# An antibody Fv against a PadR family regulator

## Sequences and site

The target was a PadR family transcriptional regulator from Eubacteriales, possibly a single domain of it.

Target sequence: MELKLEQQFKKGALEMVLLSLIARQRSYGYELISRLQREGGGLFQETKEGTLYPILYRLEDEGLIESELASDSGRRVKKYYQITDLGLSALTERKSFWQSYKKVIDRLLEDAL

Starting Fv: VH: EVQLQQSGAELVKPGASVKLSCKASGYTYKYDATHWVKQRPGQGLEWIGLIIPYNEKAYYNEKFKTRATLTVDKSSSTAYMQLSSLTSEDSAVYYCARRPRFIPGRLLGVWGTGTTVTVSS VL: QIVLTQSPALMAASPGEKVTITCSVSSSINTYFLHWYQQKSETSPKPWIYGTSNLVSGVPIRFSGSGSGTSYSLTISSLEAEDAATYYCQQSGSLPYTFGGGTKLEIK

Structure prediction before any mutation:
Amino acid sequence: MELKLEQQFKKGALEMVLLSLIARQRSYGYELISRLQREGGGLFQETKEGTLYPILYRLEDEGLIESELASDSGRRVKKYYQITDLGLSALTERKSFWQSYKKVIDRLLEDAL
Amino acid sequence: EVQLQQSGAELVKPGASVKLSCKASGYTYKYDATHWVKQRPGQGLEWIGLIIPYNEKAYYNEKFKTRATLTVDKSSSTAYMQLSSLTSEDSAVYYCARRPRFIPGRLLGVWGTGTTVTVSS
Amino acid sequence: QIVLTQSPALMAASPGEKVTITCSVSSSINTYFLHWYQQKSETSPKPWIYGTSNLVSGVPIRFSGSGSGTSYSLTISSLEAEDAATYYCQQSGSLPYTFGGGTKLEIK
């Protein structure tokens, strides 16, 4: 069972992480969940469709990602998400902010405990 | 499918400025950028930058950042690139390009025919 | 920024020969973001192969692409006269977008 504080931290980062995963390679919903679990080092193991899809909808409504129905080599049709140029711009800014934010927070937390 | 119509050839003097245009016709996806690419005669392709119509934000290759200005007029679906302080090194063909909708990987799938800029003394 | 190095810069081959052009990338990129363009004299570049291996509509099936990580190639299985052009690789994985220096392919 996760602590309430840990859930708040993950919630704040999850949108940026999803945008980054989609920017690296277009993906459909279950693939994104699998990628989060595989690459997240245990941190996002409990991320479910009920959490994921509202974020994807918001990202698409904001124009940061777009979706289309497609198949790979005639296989089953899936709804793929890919990043737009606006989304890549937003991701770049968020990554820059994160690096600055992390640096300041780490410095302020140094030797605090 | 979007088509890109570029402005005509320019003959300019060193030190002057030039403003090139790229008008999109057909379907235009407002969240995707217009990219600009330079090609000197007999040489390769060099990415200059992009501008996103939705928020009018531009990103530049650092090589061009001090002399190139990218703008957009959303009402006419036209992107612009202004180059200032021109030298002979700026004599080139300048292309605009956009990604085609629904082709993945951010391919520059649609190109204008190019605008030739000649800087002569 | 990511540097793309094409080899060879210039080559000539006879009709019917197999041609391979390589593109070396200074840091690993996802295969999804490596593309090829064909450019003939006095015309704009034409998209040719996207995402490493997917042919743009209308590109002859004698063309193929492959690669991963830092090493990519474009192959023409049986050269035809119309294939004489300059070929550029390009990456879209990070800004700034960068192009290879080009490979000019001539017919003997």

Binder residues carry the prefix HC (heavy chain) or LC (light chain), and residues without a prefix belong to the target. Numbering is sequential along each chain, not by an antibody scheme.

The site spanned A23–R26, a helix end and loop at D61–G63, the E66–E68 strand, and a stretch running from Q82 and I83 through T84 into the D85–E93 helix. All structures were predicted, and every effect on binding was a computed judgment of the modelled interface, not a measurement. Each variant was made from the working design, the best so far, and compared with it.

## Heavy-chain loops around D85 and L86

HC N55F ranked far worse than the starting design. In CDR-H2, the small polar asparagine had rested against L86. Phenylalanine might seem a natural partner for leucine, but the variant could not be placed confidently on the target, perhaps because the ring needed too much room.

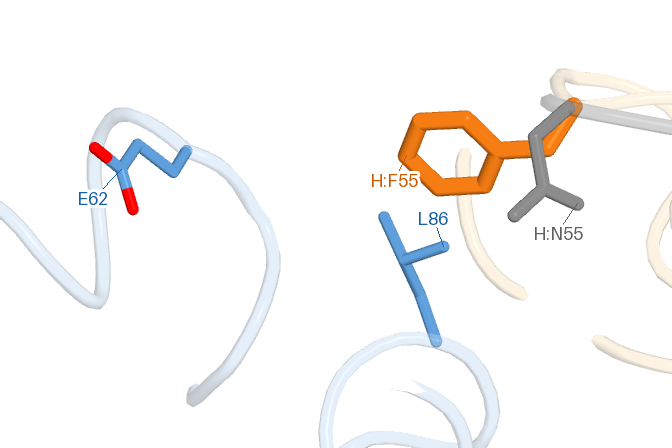
HC N55F laid onto the earlier pose near E62 and L86, with the old side chain gray, the new one orange and target residues blue. Throughout, dashed lines are the polar contacts of just the one model drawn; only those that persist from model to model count as bonds in the text.

HC R99N also underperformed by a wide margin in silico. This CDR-H3 arginine had formed a salt bridge with E66, and its replacement gave no reliable pose. The shorter, neutral asparagine probably lacked the reach and charge to engage this acidic patch.

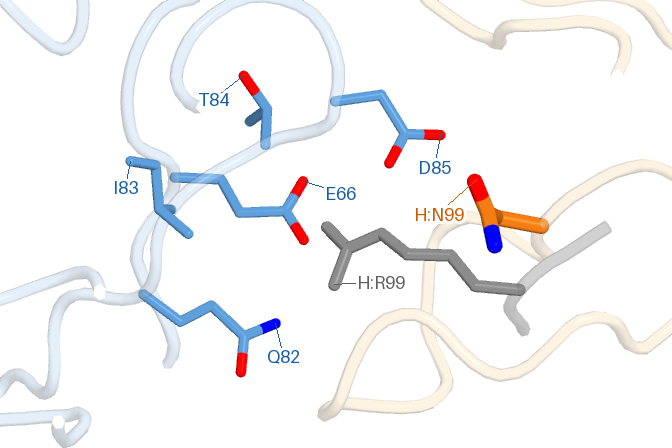
HC R99N beside target E66, T84 and D85.

With HC I52F, the ranking was again far worse. The CDR-H2 isoleucine had packed against D85 and L86 at the start of the helix. The variant's placement was uncertain, so crowding by the larger ring was only a plausible explanation.

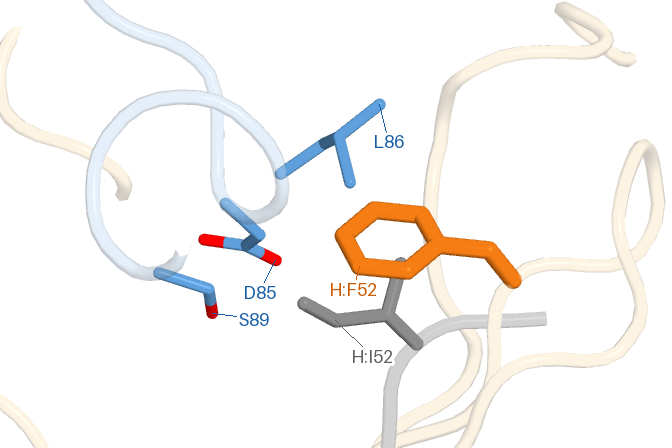
HC I52F with target D85, L86 and S89.

HC D32Q ranked better and became the working design. The CDR-H1 aspartate had sat close to the like charges of E66 and D85. Glutamine kept the hydrogen bond to the D85 backbone and packed against T84 instead of D85. HC R99 switched its salt bridge from E66 to D85, HC R101 lost its bridge to E66, and HC Y31 gained a backbone hydrogen bond with D85. Less repulsion may have helped in this setting, but its effect could not be separated from the rearrangement.

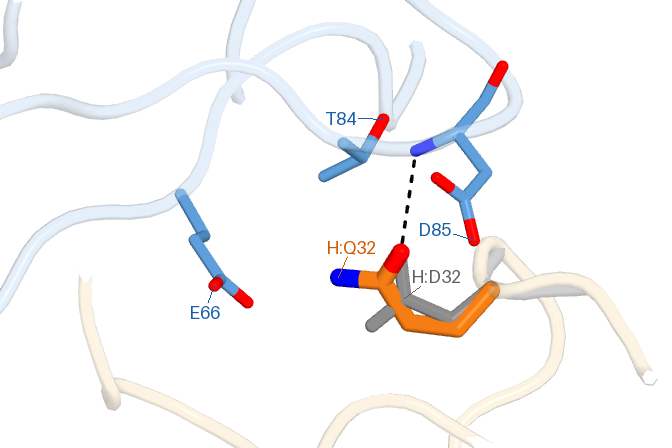
HC D32Q among target E66, T84 and D85.

## The A23–R26 edge

HC R106K ranked far worse. In CDR-H3, arginine had hydrogen-bonded to the A23 backbone and lain against L88; lysine kept only the L88 contact. HC Q32 lost its contacts with T84 and D85, and HC Y31 its bond to D85, although HC R101 regained E66 and LC Y32 reached R24. Positive charge alone was evidently insufficient.

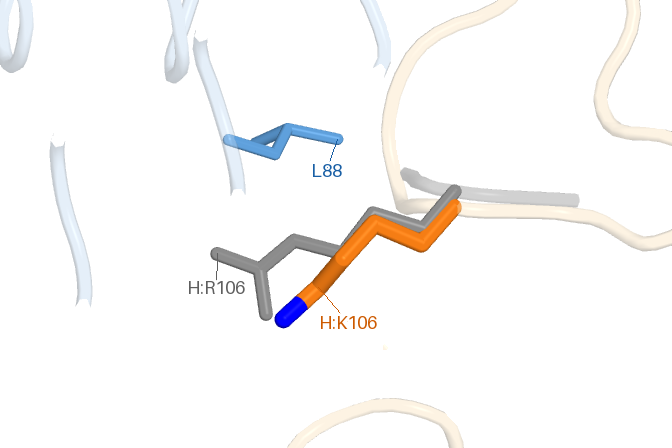
HC R106K near target L88, with the old binder laid onto the new pose.

LC Y32E outperformed the working design in silico and was carried forward. Like the tyrosine, this CDR-L1 glutamate packed against Q25 and R26, but it added a hydrogen bond to the R26 backbone. LC N30 gained a bond to Q25, HC N55 gained one to S89, and HC K57 packed against E93, while HC Y29 left T84. The added polar contacts probably helped. An acid may also suit this arginine-bearing edge, though no salt bridge appeared.

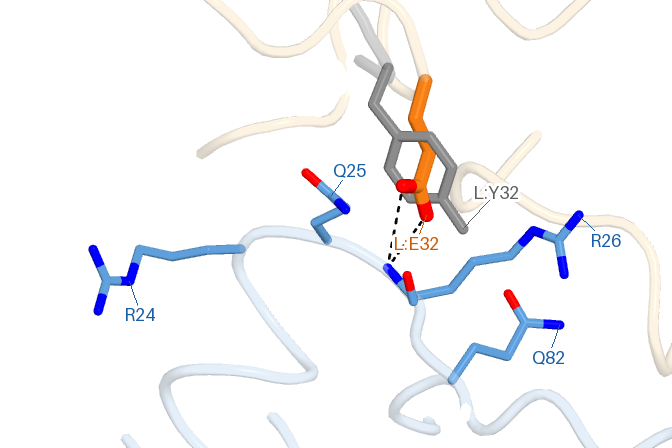
LC Y32E alongside target R24, Q25 and R26.

HC R106Y came out far worse in the ranking. Tyrosine preserved both the A23 hydrogen bond and the L88 contact, and also touched I83. Elsewhere, HC Y29 bonded to E66, but LC E32 lost its hold on R26 and HC I103 lost a backbone bond to Q82. The local contacts did not explain the drop; the ring may have disturbed the neighbouring loops.

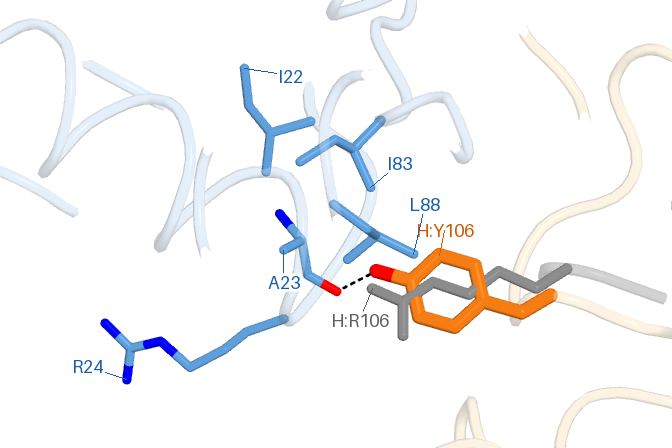
HC R106Y with target A23, I83 and L88.

## G63 and the E66–E68 strand

HC Y31H ranked about level with the working design and was not kept. Histidine maintained this CDR-H1 position's packing on G63 and L86 and its backbone bonds with D85 and L86. The T84 contact disappeared, as did the HC I103 bond to Q82. A smaller ring seemed adequate, possibly because the main chain supplied the hydrogen bonds.

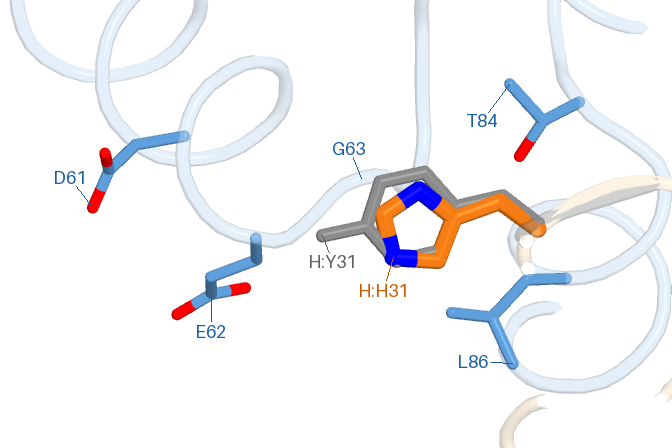
HC Y31H near target G63, T84 and L86.

HC F102Y left the ranking essentially unchanged and was set aside. The CDR-H3 phenylalanine had packed against S67 and E68, with its backbone bonded to E66. Tyrosine kept all but the S67 contact, and its hydroxyl found no partner on the target.

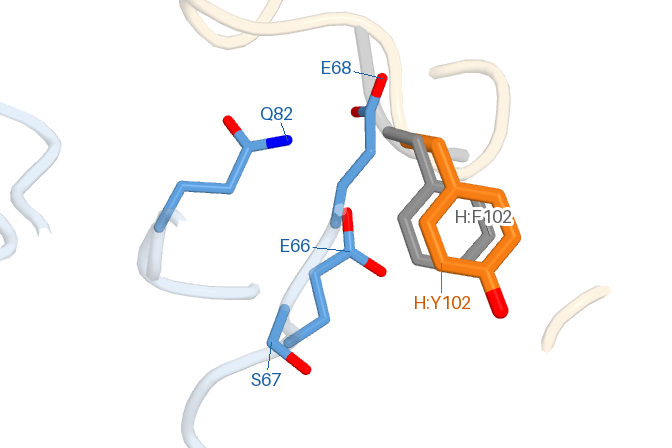
HC F102Y against target E66, S67 and E68.

HC F102L likewise ranked about the same and was not adopted. Leucine rested on E66, giving up the backbone bond and the packing on S67 and E68, while HC Y31 lost its bond to D85. The position appeared not to need an aromatic ring.

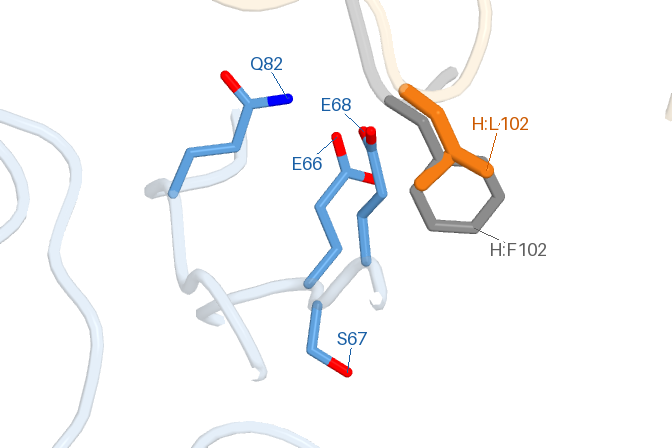
HC F102L beside target E66, S67 and E68.

## L88, D85 and the neighbouring strand

HC R106M underperformed heavily in silico. Methionine is long and flexible, but it lacks the charge and hydrogen-bond donors that arginine had brought to the surface by A23 and L88. No dependable pose emerged. Taken with lysine and tyrosine, this suggested a need for arginine's particular combination of reach, charge and flat, hydrogen-bonding tip.

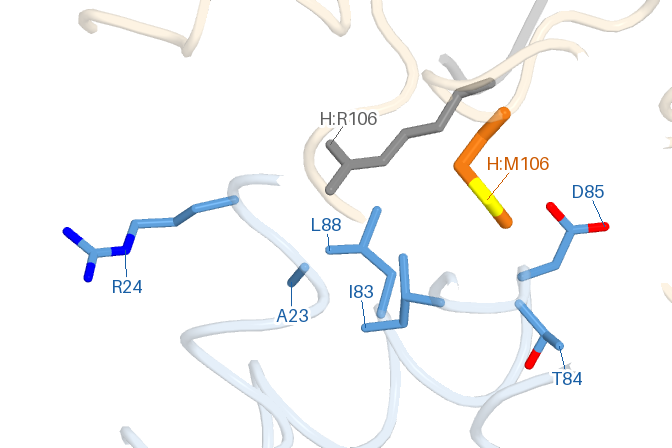
HC R106M with target A23, I83 and L88.

HC A33G ranked better and became the working design. Glycine gave up the alanine's packing against D85 but kept this CDR-H1 position's backbone hydrogen bond to it. HC H35 now bonded to D85, HC L50 packed against it, and HC Y59 reached T92, while HC Y31 lost its D85 bond. Removing the methyl group probably let the aspartate settle more closely among the heavy-chain residues.

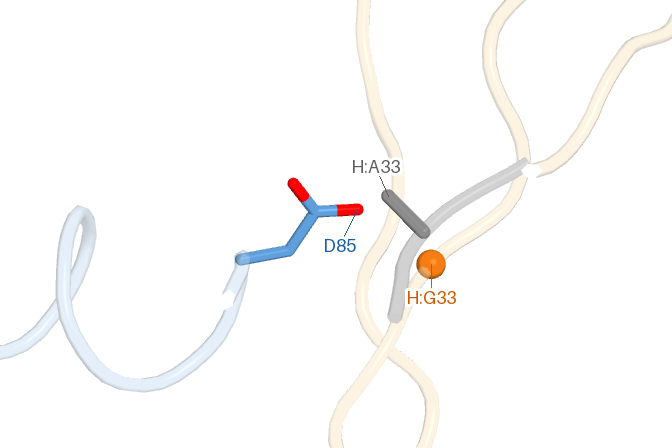
HC A33G next to target D85.

HC F102Y, tried on this new background, ranked no differently to speak of and was not kept. This time tyrosine reproduced the E66 backbone bond and the packing on both S67 and E68. The hydroxyl again added no contact.

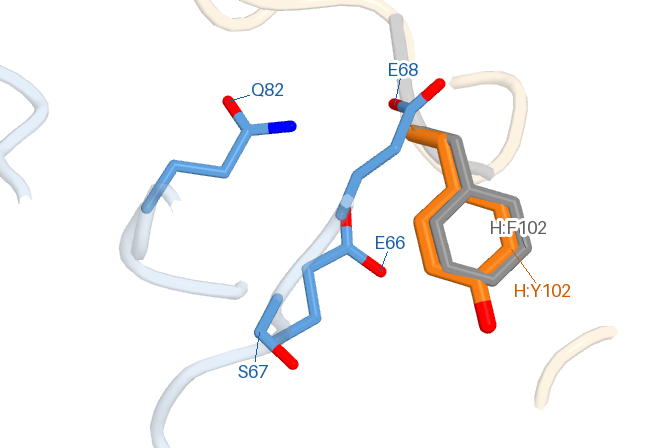
HC F102Y along target E66, S67 and E68.

HC L50N ranked on a par with the working design, so leucine stayed. At the edge of CDR-H2, asparagine replaced packing against D85 with a hydrogen bond to it. The exchange looked roughly even, perhaps because D85 already had several polar partners.

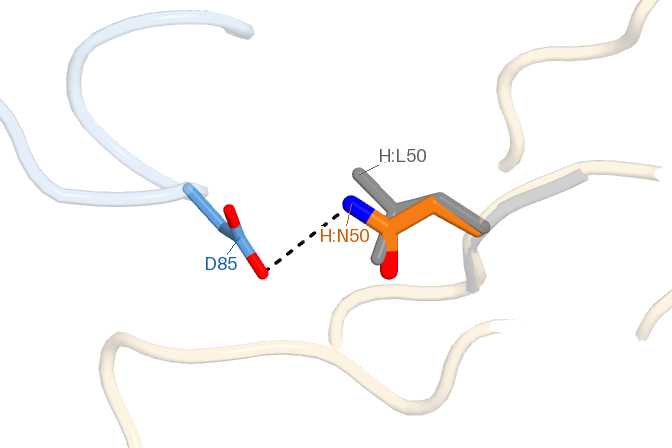
HC L50N facing target D85.

HC F102R made little difference to the ranking and was not retained. Arginine kept the E68 packing but lost the S67 contact and the E66 backbone bond. Despite the nearby glutamates it formed no salt bridge, which further suggested that this side chain contributed little specificity.

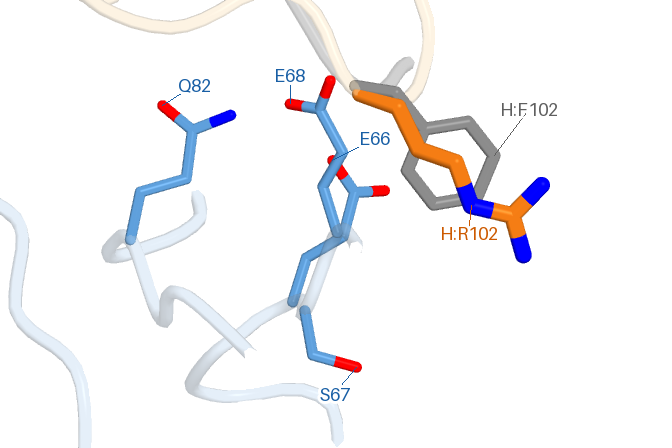
HC F102R near target E66, S67 and E68.

HC Q32D, a return to the starting residue, ranked about the same, and glutamine remained. Aspartate kept the D85 backbone bond, traded packing on T84 for D85, and again lay near the negative charges of E66 and D85. HC R106 gained contact with I83, while HC N55 lost its bond to S89. The earlier advantage of glutamine therefore seemed to depend on background, and charge repulsion was not a complete explanation.

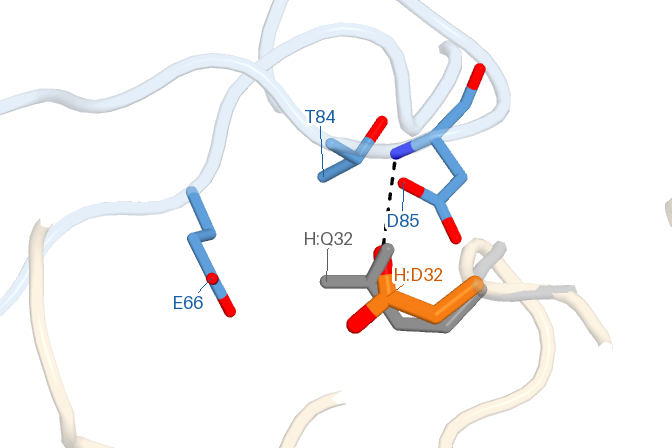
HC Q32D among target E66, T84 and D85.

## The resulting complex

The best design overall carried HC D32Q + HC A33G + LC Y32E. It ranked far better than the start, and its interface was predicted with confidence.

Final Fv: VH: EVQLQQSGAELVKPGASVKLSCKASGYTYKYQGTHWVKQRPGQGLEWIGLIIPYNEKAYYNEKFKTRATLTVDKSSSTAYMQLSSLTSEDSAVYYCARRPRFIPGRLLGVWGTGTTVTVSS VL: QIVLTQSPALMAASPGEKVTITCSVSSSINTEFLHWYQQKSETSPKPWIYGTSNLVSGVPIRFSGSGSGTSYSLTISSLEAEDAATYYCQQSGSLPYTFGGGTKLEIK

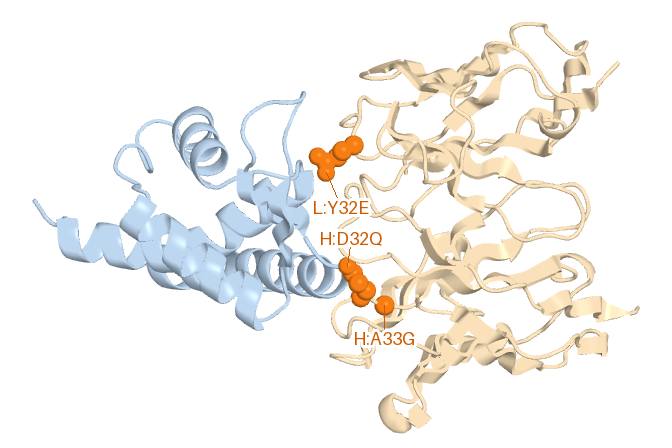
The whole final complex, with the target pale blue, the binder pale orange and side chains that differ from the start as orange spheres.

## What this target wants from a binder

The predictions favored an interface centred on D85, with a salt bridge from HC R99, hydrogen bonds from HC Q32, HC G33 and HC H35, and the room left by glycine at HC 33. L86 was covered by HC Y31, HC I52, HC Y54 and HC N55. Farther along the helix, HC N55 and HC Y59 bonded to S89 and HC K57 paired with E93, while HC R101 engaged E66 on the strand.

At the other edge, they favored arginine at HC 106, spanning the A23 backbone and L88, and glutamate over tyrosine at LC 32, beside Q25 and R26.

There was latitude for histidine at HC 31, asparagine at HC 50, and aromatic, aliphatic or basic side chains at HC 102. Glutamine at HC 32 helped early, but aspartate did about as well once the other mutations were present. The changes to avoid, by these predictions, were phenylalanine at HC 52 or HC 55, a short neutral asparagine at HC 99, and any of the tested replacements for HC R106, even lysine.